Mutating a minibinder against a GIY-YIG nuclease family protein

The target was a GIY-YIG nuclease family protein from an Acetobacteraceae bacterium.

Target sequence: MSEYVYFLKDAEKELMKIGISKEPLAEAKSLPVKIDLEASRVLPFPDKMMAEAVMEELVHFLKAFEHGENTGWYTTEAKDDLLGQAEQLGITVEPLLQ

Starting binder: SEELRRFNARLTDRVRRFNAAESGESAVRVLGEIDDLLREAIEAERRDPAFVHFVRIVRKIRAALAELILERYGIEIPPPN

Structure prediction before any mutation:
């Protein structure tokens, strides 16, 4: 079963949440904010260990875009850089809605 | 780059084979293949700086797998050169 690094776009604010889940669509629906499902993306991995290693590297450069301390939320201006880095690394970027 | 995509596919394959390993011997063999991939990625970094990030990812994964091998099989793996 795949583990996903998810990028969930807030539907109303210029914010996105980054995290790991086996069921990113369910995760998006569980949040107390409305998520733009069509703008949201996921990166599939074979397990949590690989997902964590990739996520740590991708977010390592996003400190300046944090929205709050250790919330997992970032400003969306980092989205294109982050997704571009994932594509440069050869990682498949998939829409949340398949 | 297409080279990085191929490296990533190789890494994914190795992680899946580690997850399927049923013995310490096969798990250690897979870790050796990841060390080979790491050496190749370090060399590729001279041609493509994007490999810096891939190398860091592989090092994190290698460390986690070495810990799992010790935990599951009692086999101590030295760090890579």
């Amino acid at each position: 079963m795949s583990e996903y690094v998810y990028f969930l776009k807030d539907a109303e604010k210029e914010l996105m949440k980054i995290g790991i889940s086996k069921e990113p669509l369910a995760e998006a629906k569980s949040l107390p904010v409305k998520i733009d499902l069509e703008a949201s993306r996921v990166l599939p991995f074979p397990d949590k260990m690989m997902a964590e290693a990739v996520m740590e590297e991708l977010v390592h450069f996003l400190k300046a875009f944090e929205h709050g301390e250790n919330t997992g939320w970032y400003t969306t201006e980092a989205k294109d850089d982050l997704l571009g880095q994932a594509e440069q690394l050869g990682i498949t970027v998939e829409p949340l809605l398949q | 780059s297409e080279e990085l995509r191929r490296f990533n596919a190789r890494l994914t394959d190795r992680v899946r084979r580690f997850n399927a390993a049923e013995s310490g011997e096969s798990a250690v063999r897979v870790l050796g293949e990841i060390d080979d991939l790491l050496r190749e990625a370090i060399e590729a970094e001279r041609r493509d700086p994007a490999f810096v990030h891939f190398v860091r990812i592989v090092r994190k994964i290698r460390a986690a797998l070495a810990e799992l091998i010790l935990e599951r099989y009692g086999i101590e793996i030295p760090p890579p050169n």

All structures and effects on binding described here were computed, not measured.

We began with two binder mutations, I to W at position 57 and K to H at position 60. In the third helix, I57 lay against the target's V54 and E57, while K60 touched A53 and formed a salt bridge with E57. This variant's predicted affinity was far lower than that of the starting design. It had no reliable placement on the target. Tryptophan's bulk or the loss of lysine's charge could have been responsible.

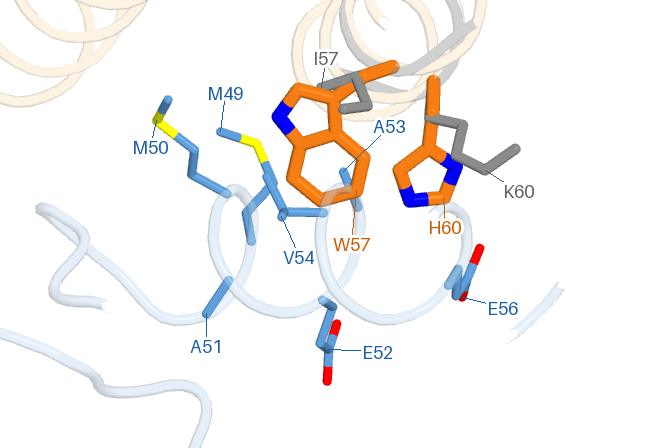
Mutations at 57 and 60 overlaid on the earlier pose near target A53 and V54, with old side chains gray, new ones orange and target residues blue. Dashes in these pictures mark polar contacts in a single prediction; the description keeps to bonds found in a majority of the models.

Next came N to D at position 19, in the first helix, where asparagine hydrogen-bonded to the target's D47. Binding was assessed as stronger in the prediction, and this became the working design. The aspartate still touched D47, but put two negative charges close together, and the binder's H53 lost touch with target L89. These contacts did not explain the gain.

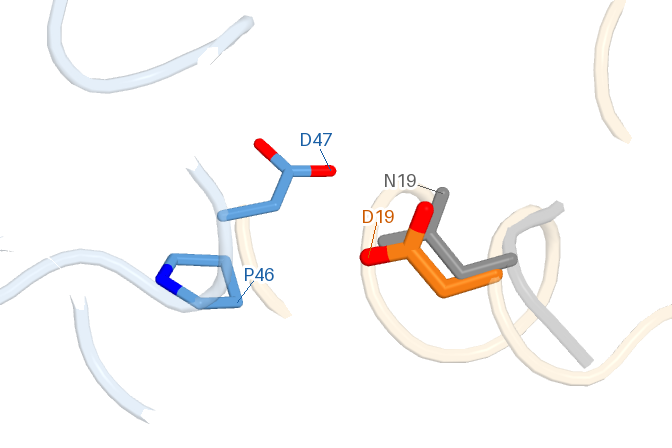
N to D at position 19, beside target P46 and D47.

We then changed I to V at position 34, in the second helix, and N to Q at position 81, the binder's end. Neither residue made lasting contact with the target. Placed in the working design, the pair left predicted binding about where it was and was not kept. The replacements also stayed off the interface, presumably why they mattered little.

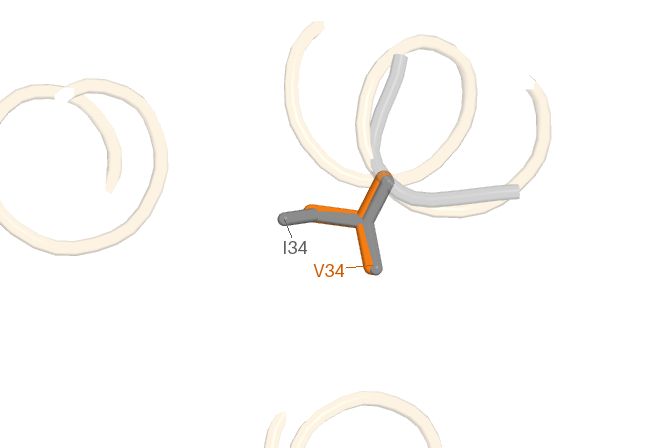
I to V at position 34, with no target residue near enough to draw.

The next mutation was R to P at position 16, where the first helix rested on target P46. It greatly impaired predicted binding and was dropped. Proline still reached P46, but the binder's N8 lost G90, and its V15 lost P46 and M49. Proline lacks the backbone hydrogen a helix needs, so it probably distorted this stretch.

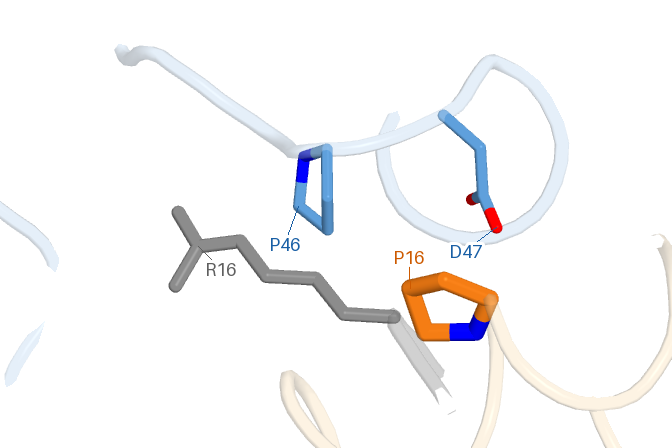
R to P at position 16, near target P46 and D47.

In the third helix, we paired R to N at position 56 with I to A at position 61. R56 formed a salt bridge with target E57, and I61 nestled against M49, M50 and A53. The computed verdict was far worse, so neither was kept. Asparagine offered E57 a neutral hydrogen bond, and alanine reached only M49. The missing charge, the reduced hydrophobic bulk or both may have been costly.

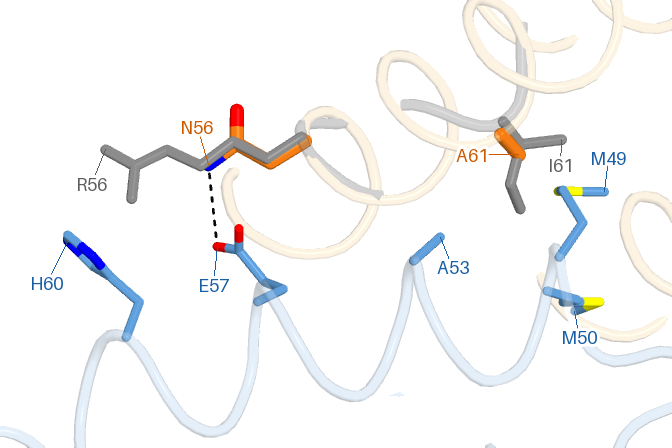
Mutations at 56 and 61, facing target M49, M50, A53 and E57.

Then we tried I to V at position 61 alone, again replacing the side chain against target M49, M50 and A53. Predicted affinity appeared about the same, and isoleucine stayed. Valine, like alanine, touched only M49. So losing the M50 and A53 contacts seemed insufficient to explain the previous result, which pointed to R56 or to alanine's still smaller size.

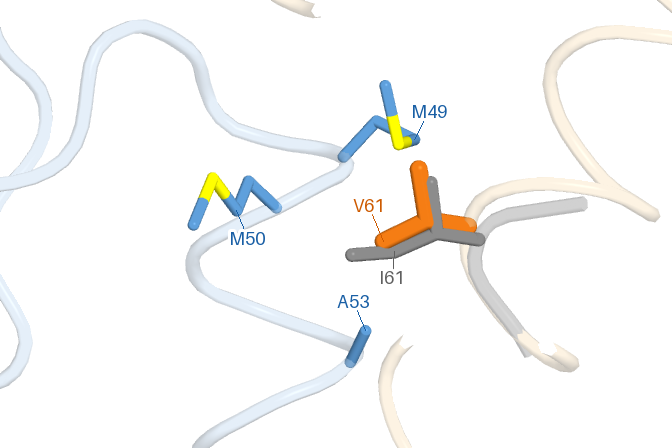
I to V at position 61, with target M49, M50 and A53.

Back in the first helix, we made T to V at position 12, where threonine touched target P46. Modelled binding was on par with the working design, which stood unchanged. Swapping a hydroxyl for a methyl added contact with M50, and the binder's H53 regained L89. That looked like a sensible hydrophobic match, yet brought no clear benefit alone.

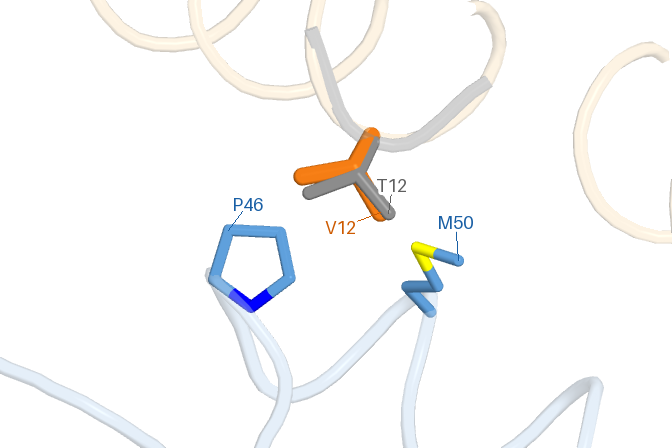
T to V at position 12, beside target P46 and M50.

We returned to K to H at position 60, now by itself. The lysine lay along target A53 and E56 and paired with E57. The mutation shifted predicted binding sharply for the worse and was discarded. Again no dependable pose emerged. Histidine is shorter and mostly neutral, so it likely could not replace the salt bridge. This mutation could have accounted for the first variant's result without any help from tryptophan.

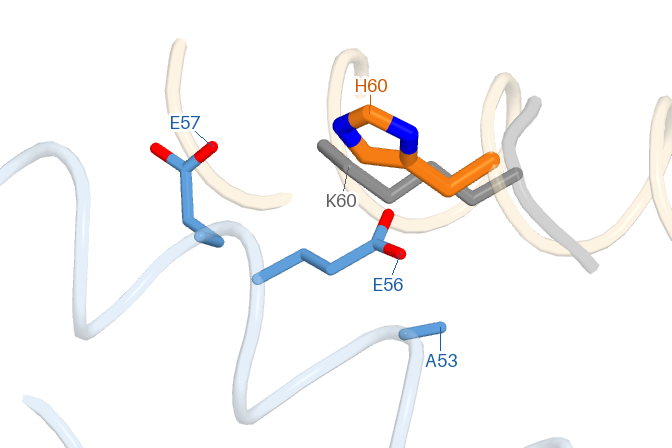
K to H at position 60, near target A53, E56 and E57.

The following variant combined L to H at position 4 with T to V at position 12. In the first helix, L4 touched target L89, and T12 touched P46. The pair was predicted to improve binding, and both entered the working design. Histidine touched Q88 as well as L89, valine added M50, and the binder's I57 now reached L89. Since valine alone had changed little, the gain probably came from histidine or from the two together.

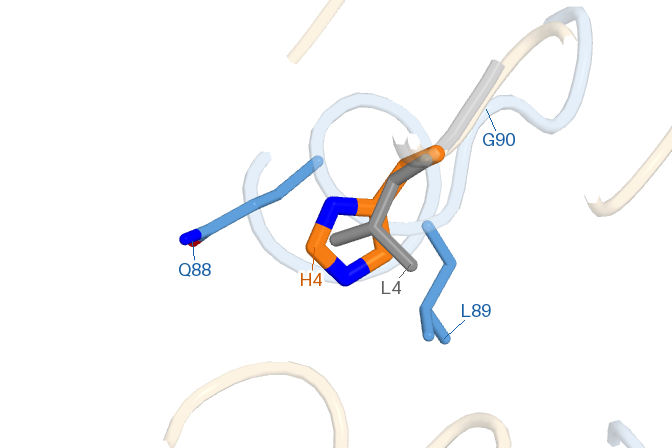
L to H at position 4, against target Q88, L89 and G90.

Next was A to S at position 64, where the third helix met target M49. The prediction showed no real difference, and alanine remained. Serine kept the contact, suggesting that a small side chain fitted here with or without a hydroxyl.

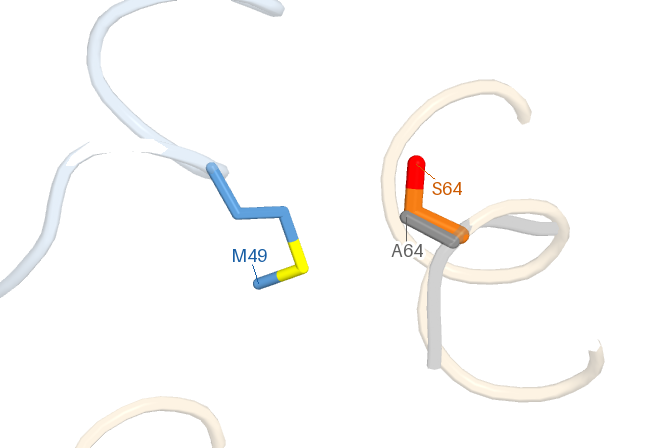
A to S at position 64, next to target M49.

We then combined D to E at position 19 with H to D at position 53. D19 adjoined target D47, while H53, in the third helix, hydrogen-bonded to E57 and leaned on F61. Predicted affinity came out far below the working design's, with no trustworthy pose, and we kept neither. Aspartate at 53 would plausibly have repelled E57, although the mutation at 19 may also have contributed.

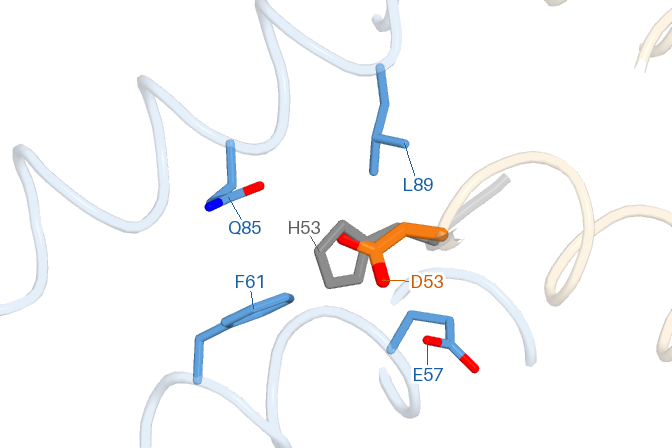
H to D at position 53, among target E57, F61, Q85 and L89.

Another variant carried N to D at position 8 and D to N at position 19. In the first helix, N8 hydrogen-bonded to the backbone of target G90, and D19 touched D47. Its computed binding was much weaker, and it was set aside. The binder could not be placed with confidence. Restoring N19 undid an earlier gain, but that residue had been compatible with docking. Suspicion therefore fell on aspartate at 8, which lacks asparagine's hydrogen-bond donor.

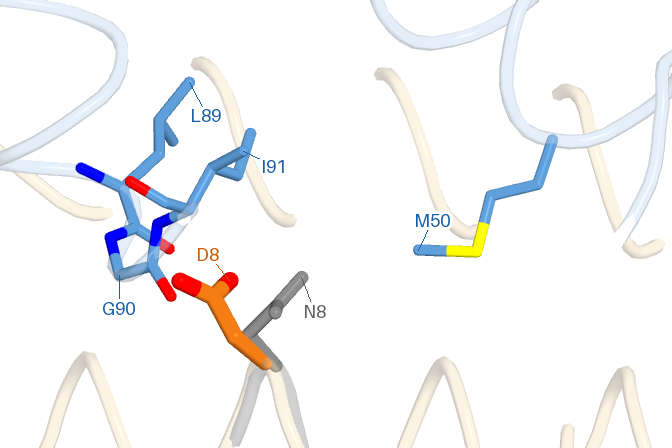
N to D at position 8, overlaid on the earlier pose near target L89, G90 and I91.

We next paired D to E at position 19 with L to F at position 65, replacing a first-helix contact with target D47 and a third-helix contact with M49. Together they moved predicted binding steeply downward and were rejected. Both new residues kept their partners, but the binder's V15 lost M49. Phenylalanine may have crowded that methionine, though glutamate at 19 had now appeared in two poor variants and could not be cleared.

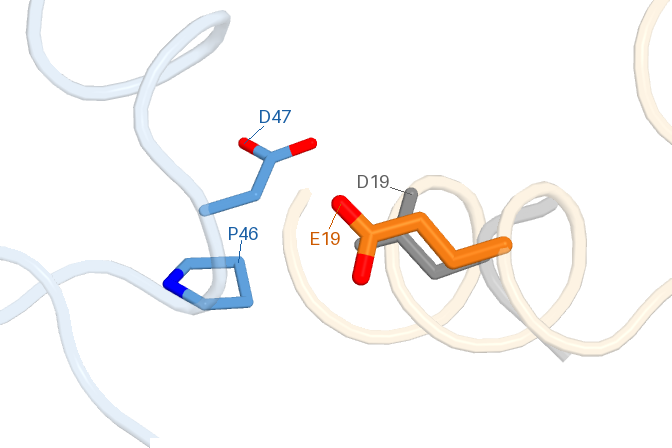
D to E at position 19, near target P46 and D47.

Then came R to E at position 16 with L to V at position 31. R16 rested on target P46, whereas L31, in the second helix, had no persistent target contact. These mutations were predicted to strengthen binding, and both were carried forward. Glutamate kept P46, valine stayed away from the target, and the binder's V12 gained M1. The first helix may have settled a little differently, but neither mutation could be credited alone.

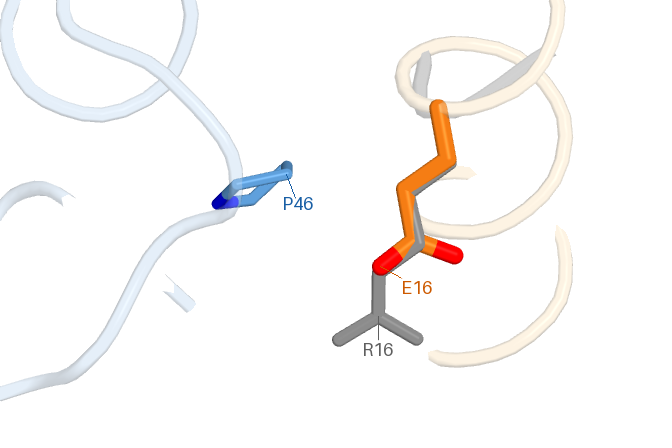
R to E at position 16, beside target P46.

We also tried H to L at position 4 with V to T at position 12, restoring the original residues. By now H4 hydrogen-bonded to the backbone of target Q88 and touched L89, while V12 reached M1, P46 and M50. The modelled result was worse, so the working design stood. Leucine held only L89 and threonine only P46, and the binder's I57 lost L89. A new backbone hydrogen bond from binder S1 to Q88 apparently did not compensate.

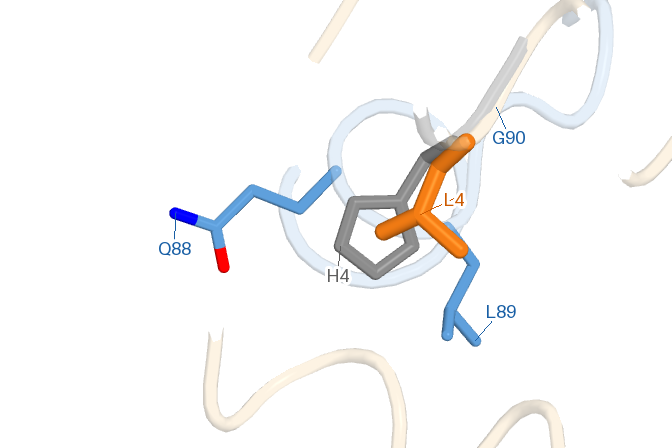
H to L at position 4, with target Q88, L89 and G90.

In the same helix, we made H to Y at position 4 and N to M at position 8. H4 had its bond to target Q88 and contact with L89, and N8 lay against G90. Predicted affinity was lower than the working design's, and neither was retained. Tyrosine touched Q88 and L89 without the hydrogen bond, while methionine spread across L89, G90 and I91. Elsewhere, binder V12 lost M1 and binder K60 lost E56. Broader packing seemingly did not make up for those losses.

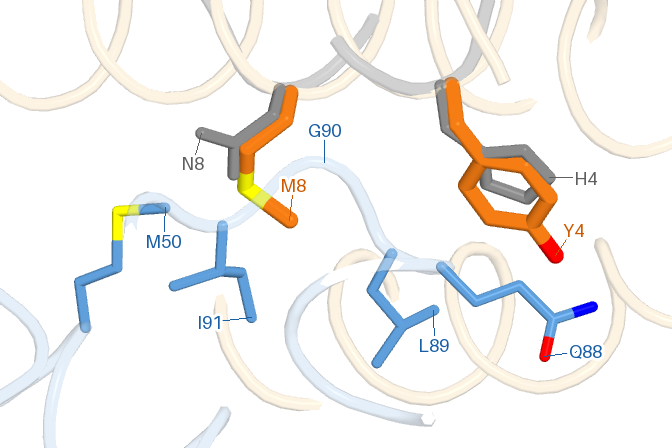
Mutations at 4 and 8, along target Q88, L89, G90 and I91.

The best design overall thus carried H4, V12, E16, D19 and V31. Its predicted binding was far better than the start's, with a confidently modelled interface.

Final binder: SEEHRRFNARLVDRVERFDAAESGESAVRVVGEIDDLLREAIEAERRDPAFVHFVRIVRKIRAALAELILERYGIEIPPPN

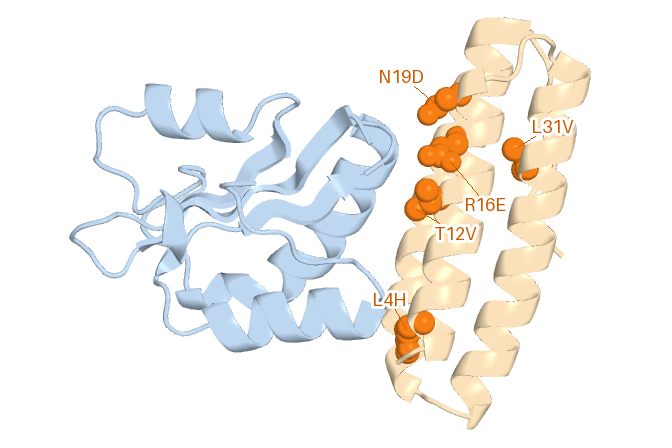
The final complex, with the target pale blue, the binder pale orange and mutated side chains as orange spheres.

So what did this target want? The predictions favored positive or hydrogen-bonding side chains around its E57, most clearly the binder's K60, with weaker evidence for H53 and R56. Hydrophobic binder residues at 11, 12, 15, 57, 61, 64 and 65 covered the patch formed by target P46, M49, M50, A53 and V54, with valine tolerated at 61 and serine at 64. Near the target's Q88 to G90, the predictions favored histidine at 4, accompanied by valine at 12, and retaining asparagine at 8. They also preferred aspartate at 19, despite the neighboring D47, and glutamate at 16 together with valine at 31.

They argued against proline at 16 and histidine at 60. Aspartate at 8 or 53, glutamate at 19, tryptophan at 57 and phenylalanine at 65 also warranted caution, though each was tested only alongside another mutation.